Antibody design against the exodeoxyribonuclease 7 small subunit

The target is the bacterial exodeoxyribonuclease 7 small subunit: MTKKKQVSSFEQNLKRLEEISEKLESEEIGLDDAIELFEKGVKLSKSCLATLKNAELKITELKKDLSDFSDDEDDELDE

The starting antibody Fv, with heavy (HC) and light (LC) chains each numbered sequentially: VH: EVQLVESGGGLVQPGGSLRLSCAASGFTIKFYDIHWVRQAPGKGLEWVAATDALLSYTTYADSVKGRFTISADTSKNTAYLQMNSLRAEDTAVYYCAREMKGVPNAFEYWGQGTLVTVSS VL: DIQMTQSPSSLSASVGDRVTITCRASQSIVDALAWYQQKPGKAPKLLIYSASSLQSGVPSRFSGSRSGTDFTLTISSLQPEDFATYYCQQGFGIPTFGQGTKVEIK

Computed backbone of the complex, before any changes:
């Protein structure tokens, strides 16, 4: 009966990526700081992509389970 | 040479407060996530908190949420862990660790730890 | 939270033995798995990151592998300096550690 807690790190990493993008657009940033920010952005993007891949796999399994059970219409309201 | 040095540990009564410091040298904490990990005597490792000083983001383990506050002072190249409402189960060696560049939540460098004892 | 179930909790082995330690994640963590070595009174030391990548300065007798949610640390030929406690740790979500495996040299 264990419920898996949603990992909030995905939403946090998206916000961190948004803030990195804003800082990189700043005329105040130096080259060394820009390189460090870009590297952090690549790391966060890889983490986000991994989370999306896991979510895609889980959704595929759930759609398969739902299809085996019935033809109900509840799937279209969540998009 | 990359180095992390924890300080501020000691004996404190339950309900008390303590502030730990993690002084960094050989790198600038501005661009690294800094973590606190603790280990109760004779027990395993437990992650406690993380800070991203550049973006001012913090994350906490459920066991310490609301009682502990992680922070960083980039001008002093130092991270802090403010611990309030301490309990006996908070007794541990507290390590600070630097997250590896390019690999989320992999801890490449560690300090030697500072002991916190919460006892009557 | 993602639970890491590490086994065995302890083992004894002789110098030269092949030693295998396993961790299972309670859900997919892709390859976000690190292995640490800790000797008494010392901080942990990173051995393996991203499931199979060897950290700089770590002897090549250490290796890591992944099969689904099962992860393995292997020491191909145990040396006297390898007696220690080993921890796995997932970095996919909020970090969590396995319970540790104490390796004793006979």
């Amino acid at each position: 009966m264990t419920k898996k807690k949603q990992v909030s790190s995905f939403e946090q990493n998206l916000k961190r990526l948004e803030e990195i993008s804003e800082k990189l657009e700043s005329e105040e940033i130096g080259l060394d700081d820009a390189i460090e920010l870009f590297e952090k952005g690549v790391k966060l993007s890889k983490s986000c992509l991994a989370t999306l891949k896991n979510a895609e796999l889980k959704i595929t399994e759930l759609k398969k389970d739902l299809s085996d059970f019935s033809d109900d219409e509840d799937d279209e309201l969540d998009e | 040479e990359v180095q992390l040095v924890e300080s501020g540990g000691g004996l404190v009564q339950p309900g008390g407060s303590l502030r730990l410091s993690c002084a960094a040298s050989g790198f600038t904490i501005k661009f690294y996530d800094i973590h606190w990990v603790r280990q109760a005597p004779g027990k395993g490792l437990e992650w406690v908190a993380a800070t991203d000083a550049l973006l001012s983001y913090t994350t906490y383990a459920d066991s310490v949420k609301g009682r502990f506050t992680i922070s960083a002072d980039t001008s002093k190249n130092t991270a802090y862990l403010q611990m309030n409402s301490l309990r006996a189960e908070d007794t541990a060696v507290y390590y600070c660790a630097r997250e590896m560049k390019g690999v989320p939540n992999a801890f490449e460098y560690w300090g030697q730890g500072t002991l916190v004892t919460v006892s009557s | 939270d993602i639970q890491m179930t590490q086994s065995p909790s302890s083992l004894s082995a002789s110098v030269g033995d092949r030693v295998t330690i396993t961790c299972r994640a309670s859900q997919s963590i892709v390859d976000a798995l690190a292995w640490y070595q800790q000797k008494p009174g010392k901080a942990p030391k990173l051995l393996i990151y991203s499931a199979s990548s060897l950290q700089s300065g770590v002897p090549s007798r250490f290796s890591g592998s992944r099969s689904g949610t099962d992860f393995t640390l292997t020491i191909s030929s145990l040396q006297p300096e390898d007696f220690a406690t080993y921890y796995c740790q997932q970095g996919f979500g909020i970090p969590t550690f396995g319970q540790g495996t104490k390796v004793e040299i006979k």

All structures and binding outcomes here are computed predictions, and none comes from an experiment.

1. What happens when HC D52N and HC L55R are made together in CDR-H2? Result: The pair is predicted to weaken binding, and the starting design stays. HC Asp52 originally forms salt bridges with target Arg16 and Lys40, while HC Leu55 rests against target Arg16, Glu19, Ile20 and Lys23. The variant cannot be placed reliably. Removing a negative charge and adding a positive one near these basic residues may both be costly.

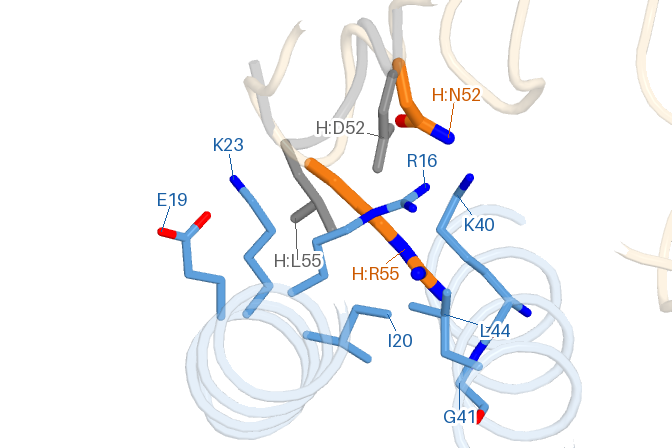
HC L55R and D52N on the earlier pose near target Arg16, Glu19, Ile20, Lys23 and Lys40, with old side chains gray, new ones orange and target residues blue. Throughout, dashed lines are the polar contacts of just the one model drawn; the description keeps to bonds found in a majority of the models.

2. How do HC K30N and D33S in CDR-H1 fare with LC S28T in CDR-L1? Result: They are predicted to weaken binding sharply. In the starting design, HC Lys30 pairs with target Asp33, HC Asp33 pairs with target Arg16 and Lys40, and LC Ser28 hydrogen-bonds to target Asn54. No dependable pose emerges. The lost charges are a plausible cause, though no mutation is tested alone.

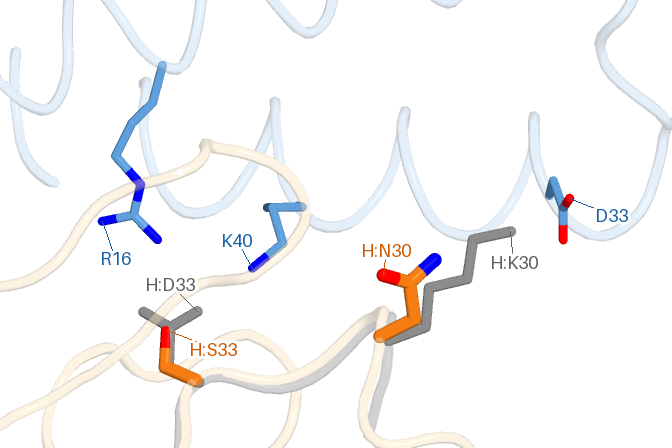
HC D33S and K30N on the earlier pose, with target Arg16, Asp33 and Lys40.

3. What does HC Y57R do in CDR-H2? Result: Arginine is predicted to weaken binding. HC Tyr57 lies across target Gln12, Lys15, Arg16 and Glu19, and the variant's position is uncertain. An aromatic ring can cover the hydrocarbon stems of these side chains, whereas arginine probably fits less well and brings positive charge toward two basic residues.

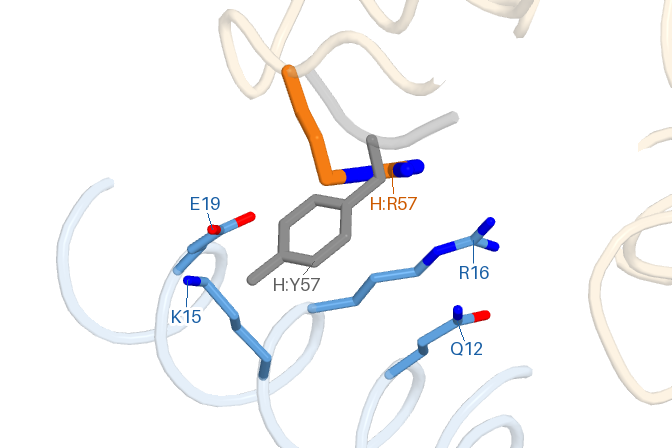
HC Y57R beside target Gln12, Lys15, Arg16 and Glu19.

4. What follows from combining HC Y57A with HC E99F and P104A in CDR-H3? Result: This set is predicted to weaken binding greatly, so the starting design still leads. It removes the HC Tyr57 ring, the salt bridge from HC Glu99 to target Lys43, and the proline that leans on that same lysine. The model finds no convincing arrangement, and the three losses cannot be separated.

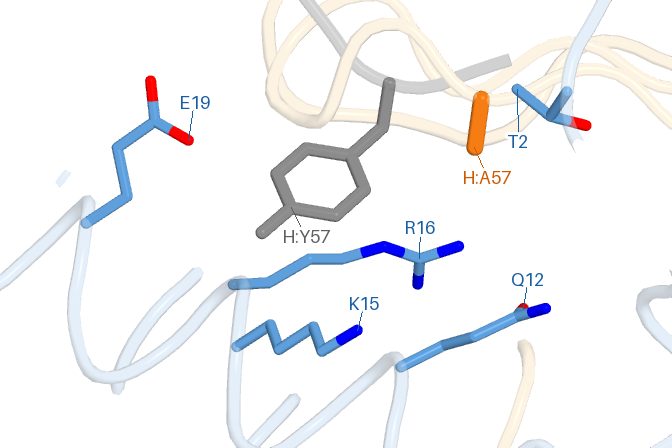
HC Y57A with target Gln12, Lys15, Arg16 and Glu19.

5. How does HC D52N behave alongside LC F92Y in CDR-L3? Result: Together they are predicted to weaken binding severely, with no trustworthy pose. The acid facing target Arg16 and Lys40 is neutralized again, and a hydroxyl is added to the ring that contacts target Ala50, Thr51 and Asn54. Both variants carrying HC Asn52 do poorly, which suggests that the charge matters without proving it.

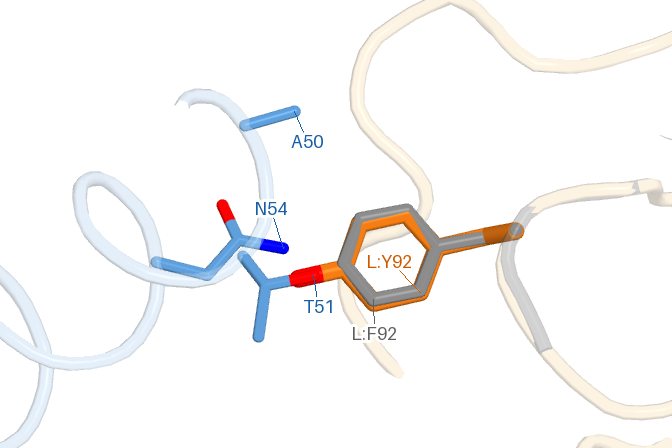
LC F92Y on the earlier pose, beside target Ala50, Thr51 and Asn54.

6. What about LC F92I alone? Result: Predicted binding is essentially unchanged, and the mutation is not kept. Of the ring's three target neighbors, isoleucine retains only Ala50, and LC Ser28 loses a hydrogen bond to target Asn54. Meanwhile, the HC Gly102 backbone bonds to target Lys46 and LC Val30 meets target Lys53. These gains may offset the losses, making the ring dispensable.

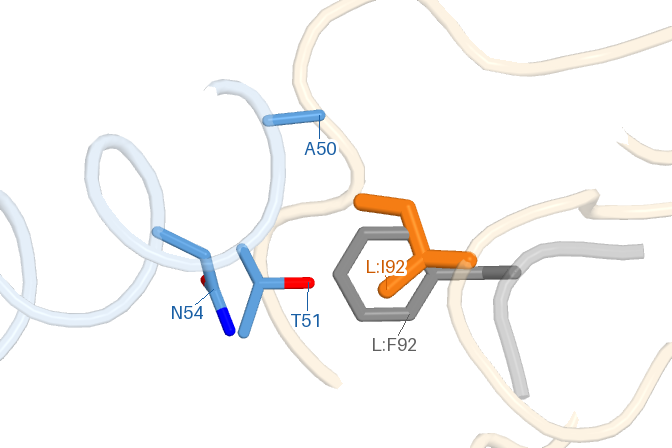
LC F92I with target Ala50, Thr51 and Asn54.

7. What is the effect of HC L54M in CDR-H2 with HC P104R in CDR-H3? Result: The pair is predicted to strengthen binding, and this variant becomes the best design so far. HC Met54 keeps leucine's contact with target Leu37 but loses Lys40. HC Arg104 reaches past target Lys43 to Leu44, although its charge sits near target Arg16. New hydrogen bonds link HC Tyr57 to target Gln12 and the HC Met100 backbone to target Lys43. The added contacts may outweigh the repulsion, but neither mutation can take sole credit.

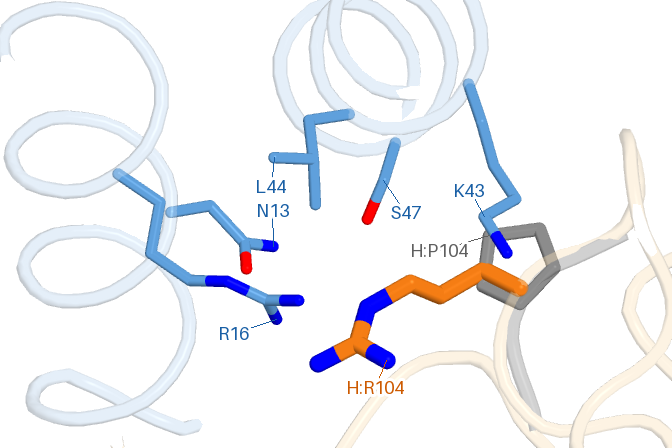
HC P104R among target Asn13, Arg16, Lys43, Leu44 and Ser47.

8. On this new background, what does HC Y57L do? Result: Leucine is predicted to weaken binding by a wide margin. HC Tyr57 now hydrogen-bonds to target Gln12 and lies against Gln12 and Arg16, while the leucine variant has no reliable placement. Hydrophobicity alone seems insufficient, perhaps because a branched side chain lacks a broad, flat face.

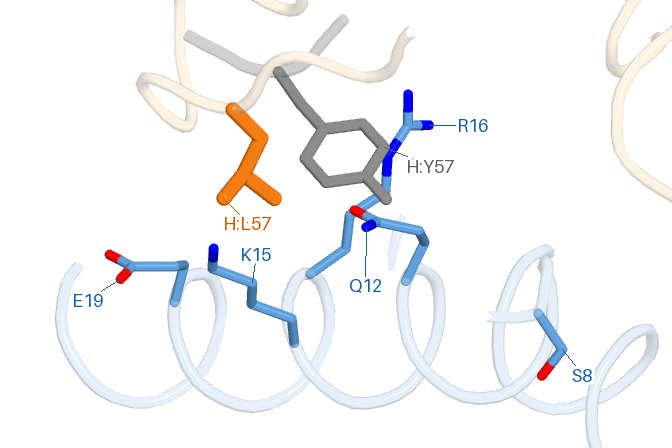
HC Y57L near target Gln12, Lys15, Arg16 and Glu19.

9. How does the neighboring mutation HC T58I fare? Result: It is predicted to weaken binding substantially and is discarded. HC Thr58 makes no consistent contact with the target, and the variant yields no credible pose, so contacts do not explain the outcome. Threonine might help hold CDR-H2 in shape.

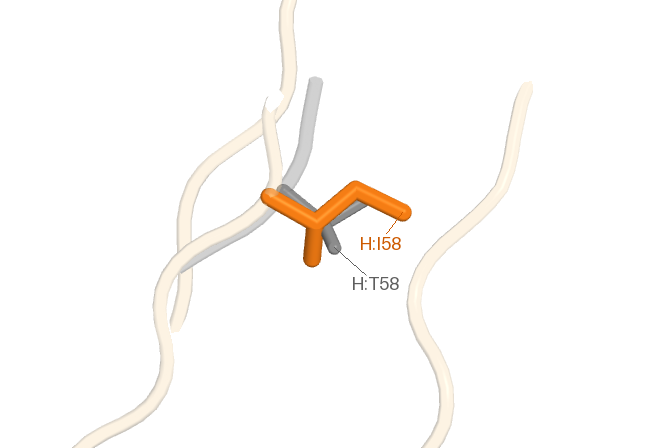
HC T58I on the earlier pose, with no target residue close enough to draw.

10. What happens with HC Y57Q? Result: Glutamine, too, is predicted to weaken binding greatly. It could in principle replace tyrosine's hydrogen bond to target Gln12, but it has no ring to lay against Gln12 and Arg16, and the variant's pose is unresolved. After arginine and leucine, this points to aromatic shape as the useful feature.

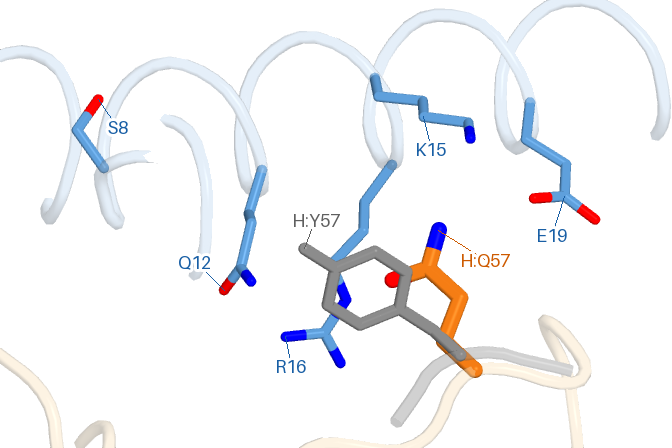
HC Y57Q beside target Gln12, Lys15, Arg16 and Glu19.

11. What does HC K101Y do in CDR-H3? Result: This single mutation is predicted to weaken binding dramatically. HC Lys101 forms salt bridges with target Glu36 and Glu39, which neutral tyrosine cannot reproduce. The variant cannot be positioned with confidence, and the likeliest reading is that this acidic patch needs a positive partner.

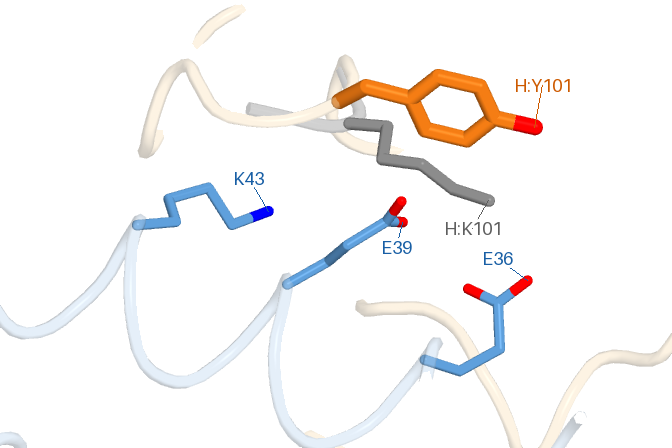
HC K101Y on the earlier pose, with target Glu36, Glu39 and Lys43.

12. How does HC K101M fare with LC I29L in CDR-L1 and LC I94V in CDR-L3? Result: The trio is predicted to weaken binding sharply, leaving variant 7 ahead. Methionine resembles lysine in shape but has no charge for target Glu36 and Glu39. Beforehand, LC Ile29 only grazes target Asn54 and LC Ile94 has no lasting contact. With no dependable pose, the lost charge is the leading suspect, though it is not isolated here.

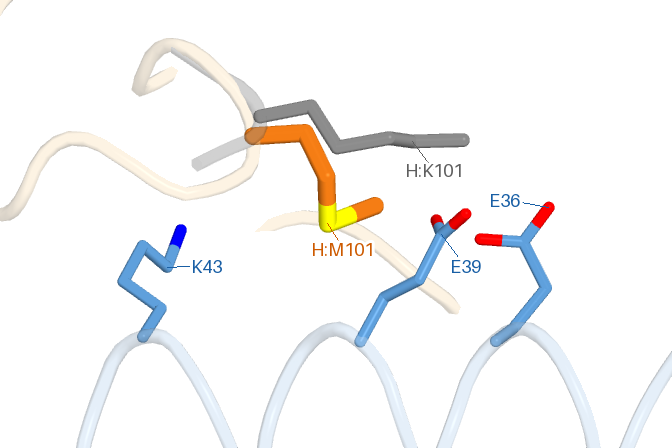
HC K101M on the earlier pose, near target Glu36, Glu39 and Lys43.

13. What comes of LC I94F? Result: Phenylalanine is predicted to strengthen binding and is carried forward. Where isoleucine made no regular contact, the ring reaches target Gln6 and Ser9, where a loop leads into a helix. HC Arg104 also gains a hydrogen bond to target Asn13, and HC Tyr57 meets target Lys15 while losing its bond to Gln12. The larger side chain probably helps by covering previously unused surface.

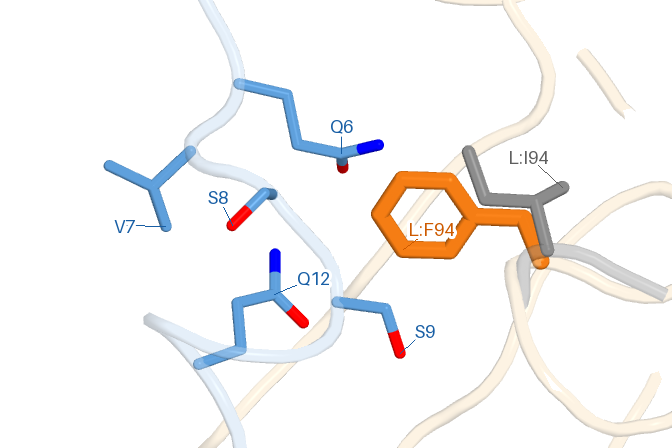
LC I94F with target Gln6, Val7, Ser8, Ser9 and Gln12.

14. What does HC I29V do in CDR-H1? Result: Predicted binding stays about level, so variant 13 remains the best design so far. Neither isoleucine nor valine engages the target consistently, and the loop apparently tolerates one fewer carbon here.

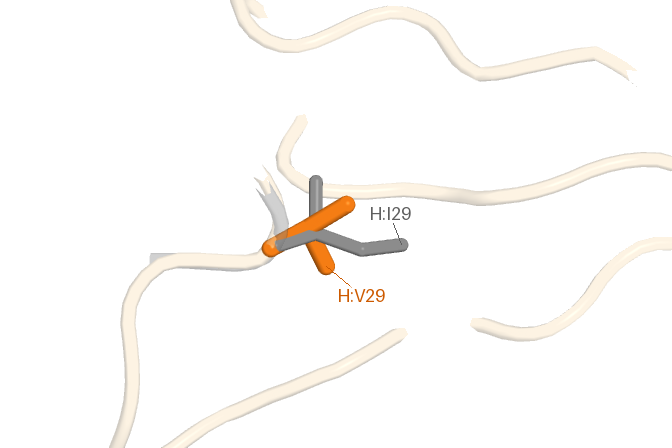
HC I29V, with no target residue near enough to show.

15. How do HC Y57F, HC G102T and LC F92L work together? Result: They are predicted to strengthen binding, and all three are kept. HC Phe57 preserves the ring's contacts with target Lys15 and Arg16 and adds Gln12. HC Thr102, like glycine, only brushes target Lys43, and LC Leu92 touches Ala50, Thr51 and Asn54 more lightly than phenylalanine did. Elsewhere, HC Thr59 hydrogen-bonds to target Gln12, HC Arg104 reaches target Ser47 and LC Val30 meets target Ala50. The gain may reflect a better overall fit and cannot be assigned to one mutation.

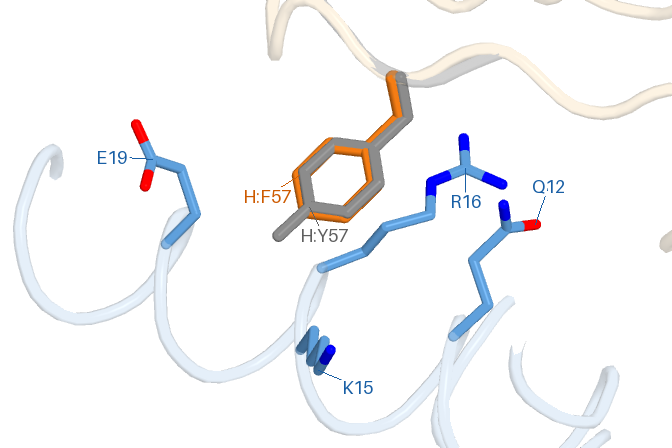
HC Y57F against target Gln12, Lys15, Arg16 and Glu19.

16. What happens when HC F57Y is paired with HC R104E? Result: Predicted binding hardly moves, and variant 15 stays. HC Glu104 replaces the like-charge encounter with target Arg16 by a salt bridge, keeps contact with Asn13 and Lys43, and hydrogen-bonds to Ser47, but it loses Leu44. HC Tyr57 bonds to target Gln12 but leaves Lys15. Better charge pairing may be offset by reduced packing, so HC position 104 seems to accept either charge.

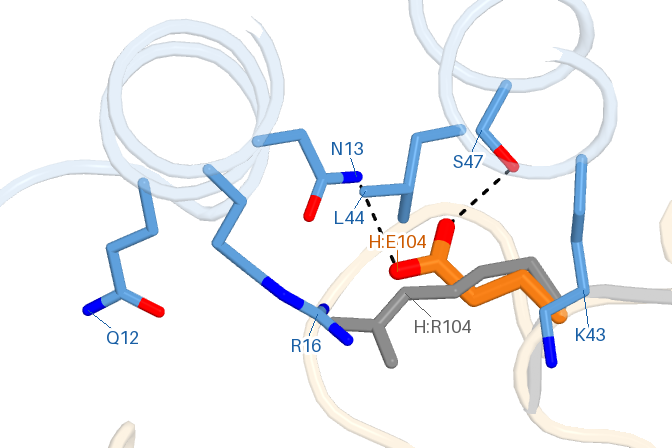
HC R104E among target Asn13, Arg16, Lys43, Leu44 and Ser47.

17. What results from HC F31M in CDR-H1 with HC D52W? Result: The combination is predicted to weaken binding greatly and is dropped. HC Met31 keeps phenylalanine's contacts with target Asp33 and Glu36 and adds a backbone hydrogen bond to Lys40. HC Trp52 presses against target Arg16, Ile20, Leu37 and Lys40 but gives up both salt bridges, while HC Leu55 loses target Arg16 and HC Phe57 trades Gln12 for Glu19. As in the Asn52 variants, the missing acid is a likely cause, and extra bulk does not appear to compensate.

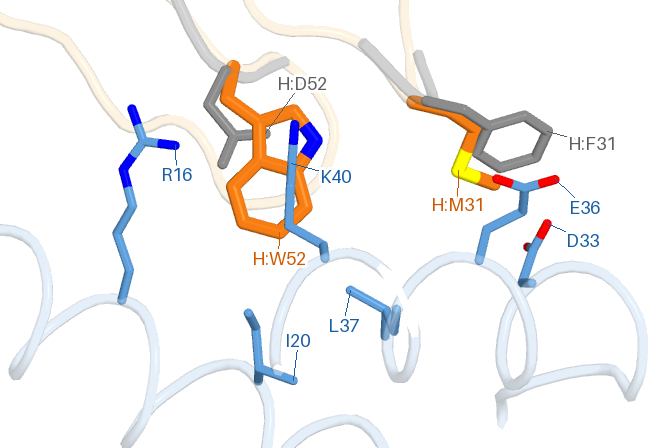
HC D52W and F31M with target Arg16, Ile20, Asp33, Glu36, Leu37 and Lys40.

18. How do HC F31S and LC I29L fare? Result: They leave predicted binding much the same and are not adopted. HC Ser31 exchanges the ring's packing on target Asp33 and Glu36 for a hydrogen bond to Glu36, and HC Lys30 loses its salt bridge to target Asp33. LC Leu29, like isoleucine, only skims target Asn54. This edge of the interface seems forgiving.

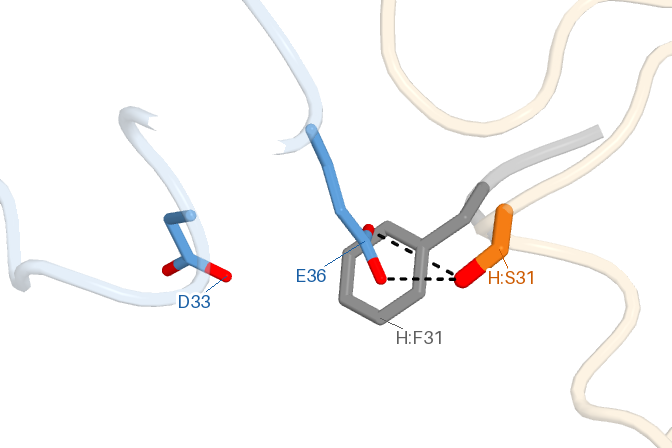
HC F31S beside target Asp33 and Glu36.

The best design overall is variant 15, carrying HC L54M, Y57F, G102T and P104R with LC F92L and I94F. It is predicted to bind far more strongly than the starting design, although confidence in its modelled interface is only moderate.

Its sequence is: VH: EVQLVESGGGLVQPGGSLRLSCAASGFTIKFYDIHWVRQAPGKGLEWVAATDAMLSFTTYADSVKGRFTISADTSKNTAYLQMNSLRAEDTAVYYCAREMKTVRNAFEYWGQGTLVTVSS VL: DIQMTQSPSSLSASVGDRVTITCRASQSIVDALAWYQQKPGKAPKLLIYSASSLQSGVPSRFSGSRSGTDFTLTISSLQPEDFATYYCQQGLGFPTFGQGTKVEIK

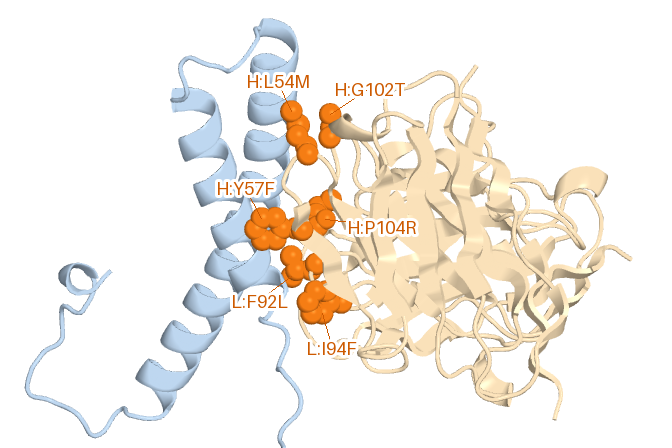
The whole final complex, with the target pale blue, the binder pale orange and side chains that differ from the start shown as orange spheres.

For this target, the predictions favor matched charges at the center of the interface: HC Asp33 and Asp52 facing target Arg16 and Lys40, HC Glu99 facing target Lys43, and HC Lys101 facing target Glu36 and Glu39. The evidence is most direct for Lys101, since the acids change only alongside other mutations.

Around those charges, the predictions favor an aromatic ring at HC 57 over target Gln12, Lys15 and Arg16, and phenylalanine at LC 94 near target Ser9. The best design also has hydrophobic side chains at HC 54 and 55 against target Leu37 and Ile20, and a long side chain at HC 104 reaching target Asn13, Lys43 and Ser47. HC 29, HC 31, LC 29 and LC 92 appear more permissive. The changes to avoid are neutralizing the central salt bridges, trading them for bulk, removing the ring at HC 57, and replacing HC Thr58 with isoleucine, even though that residue has no steady contact with the target.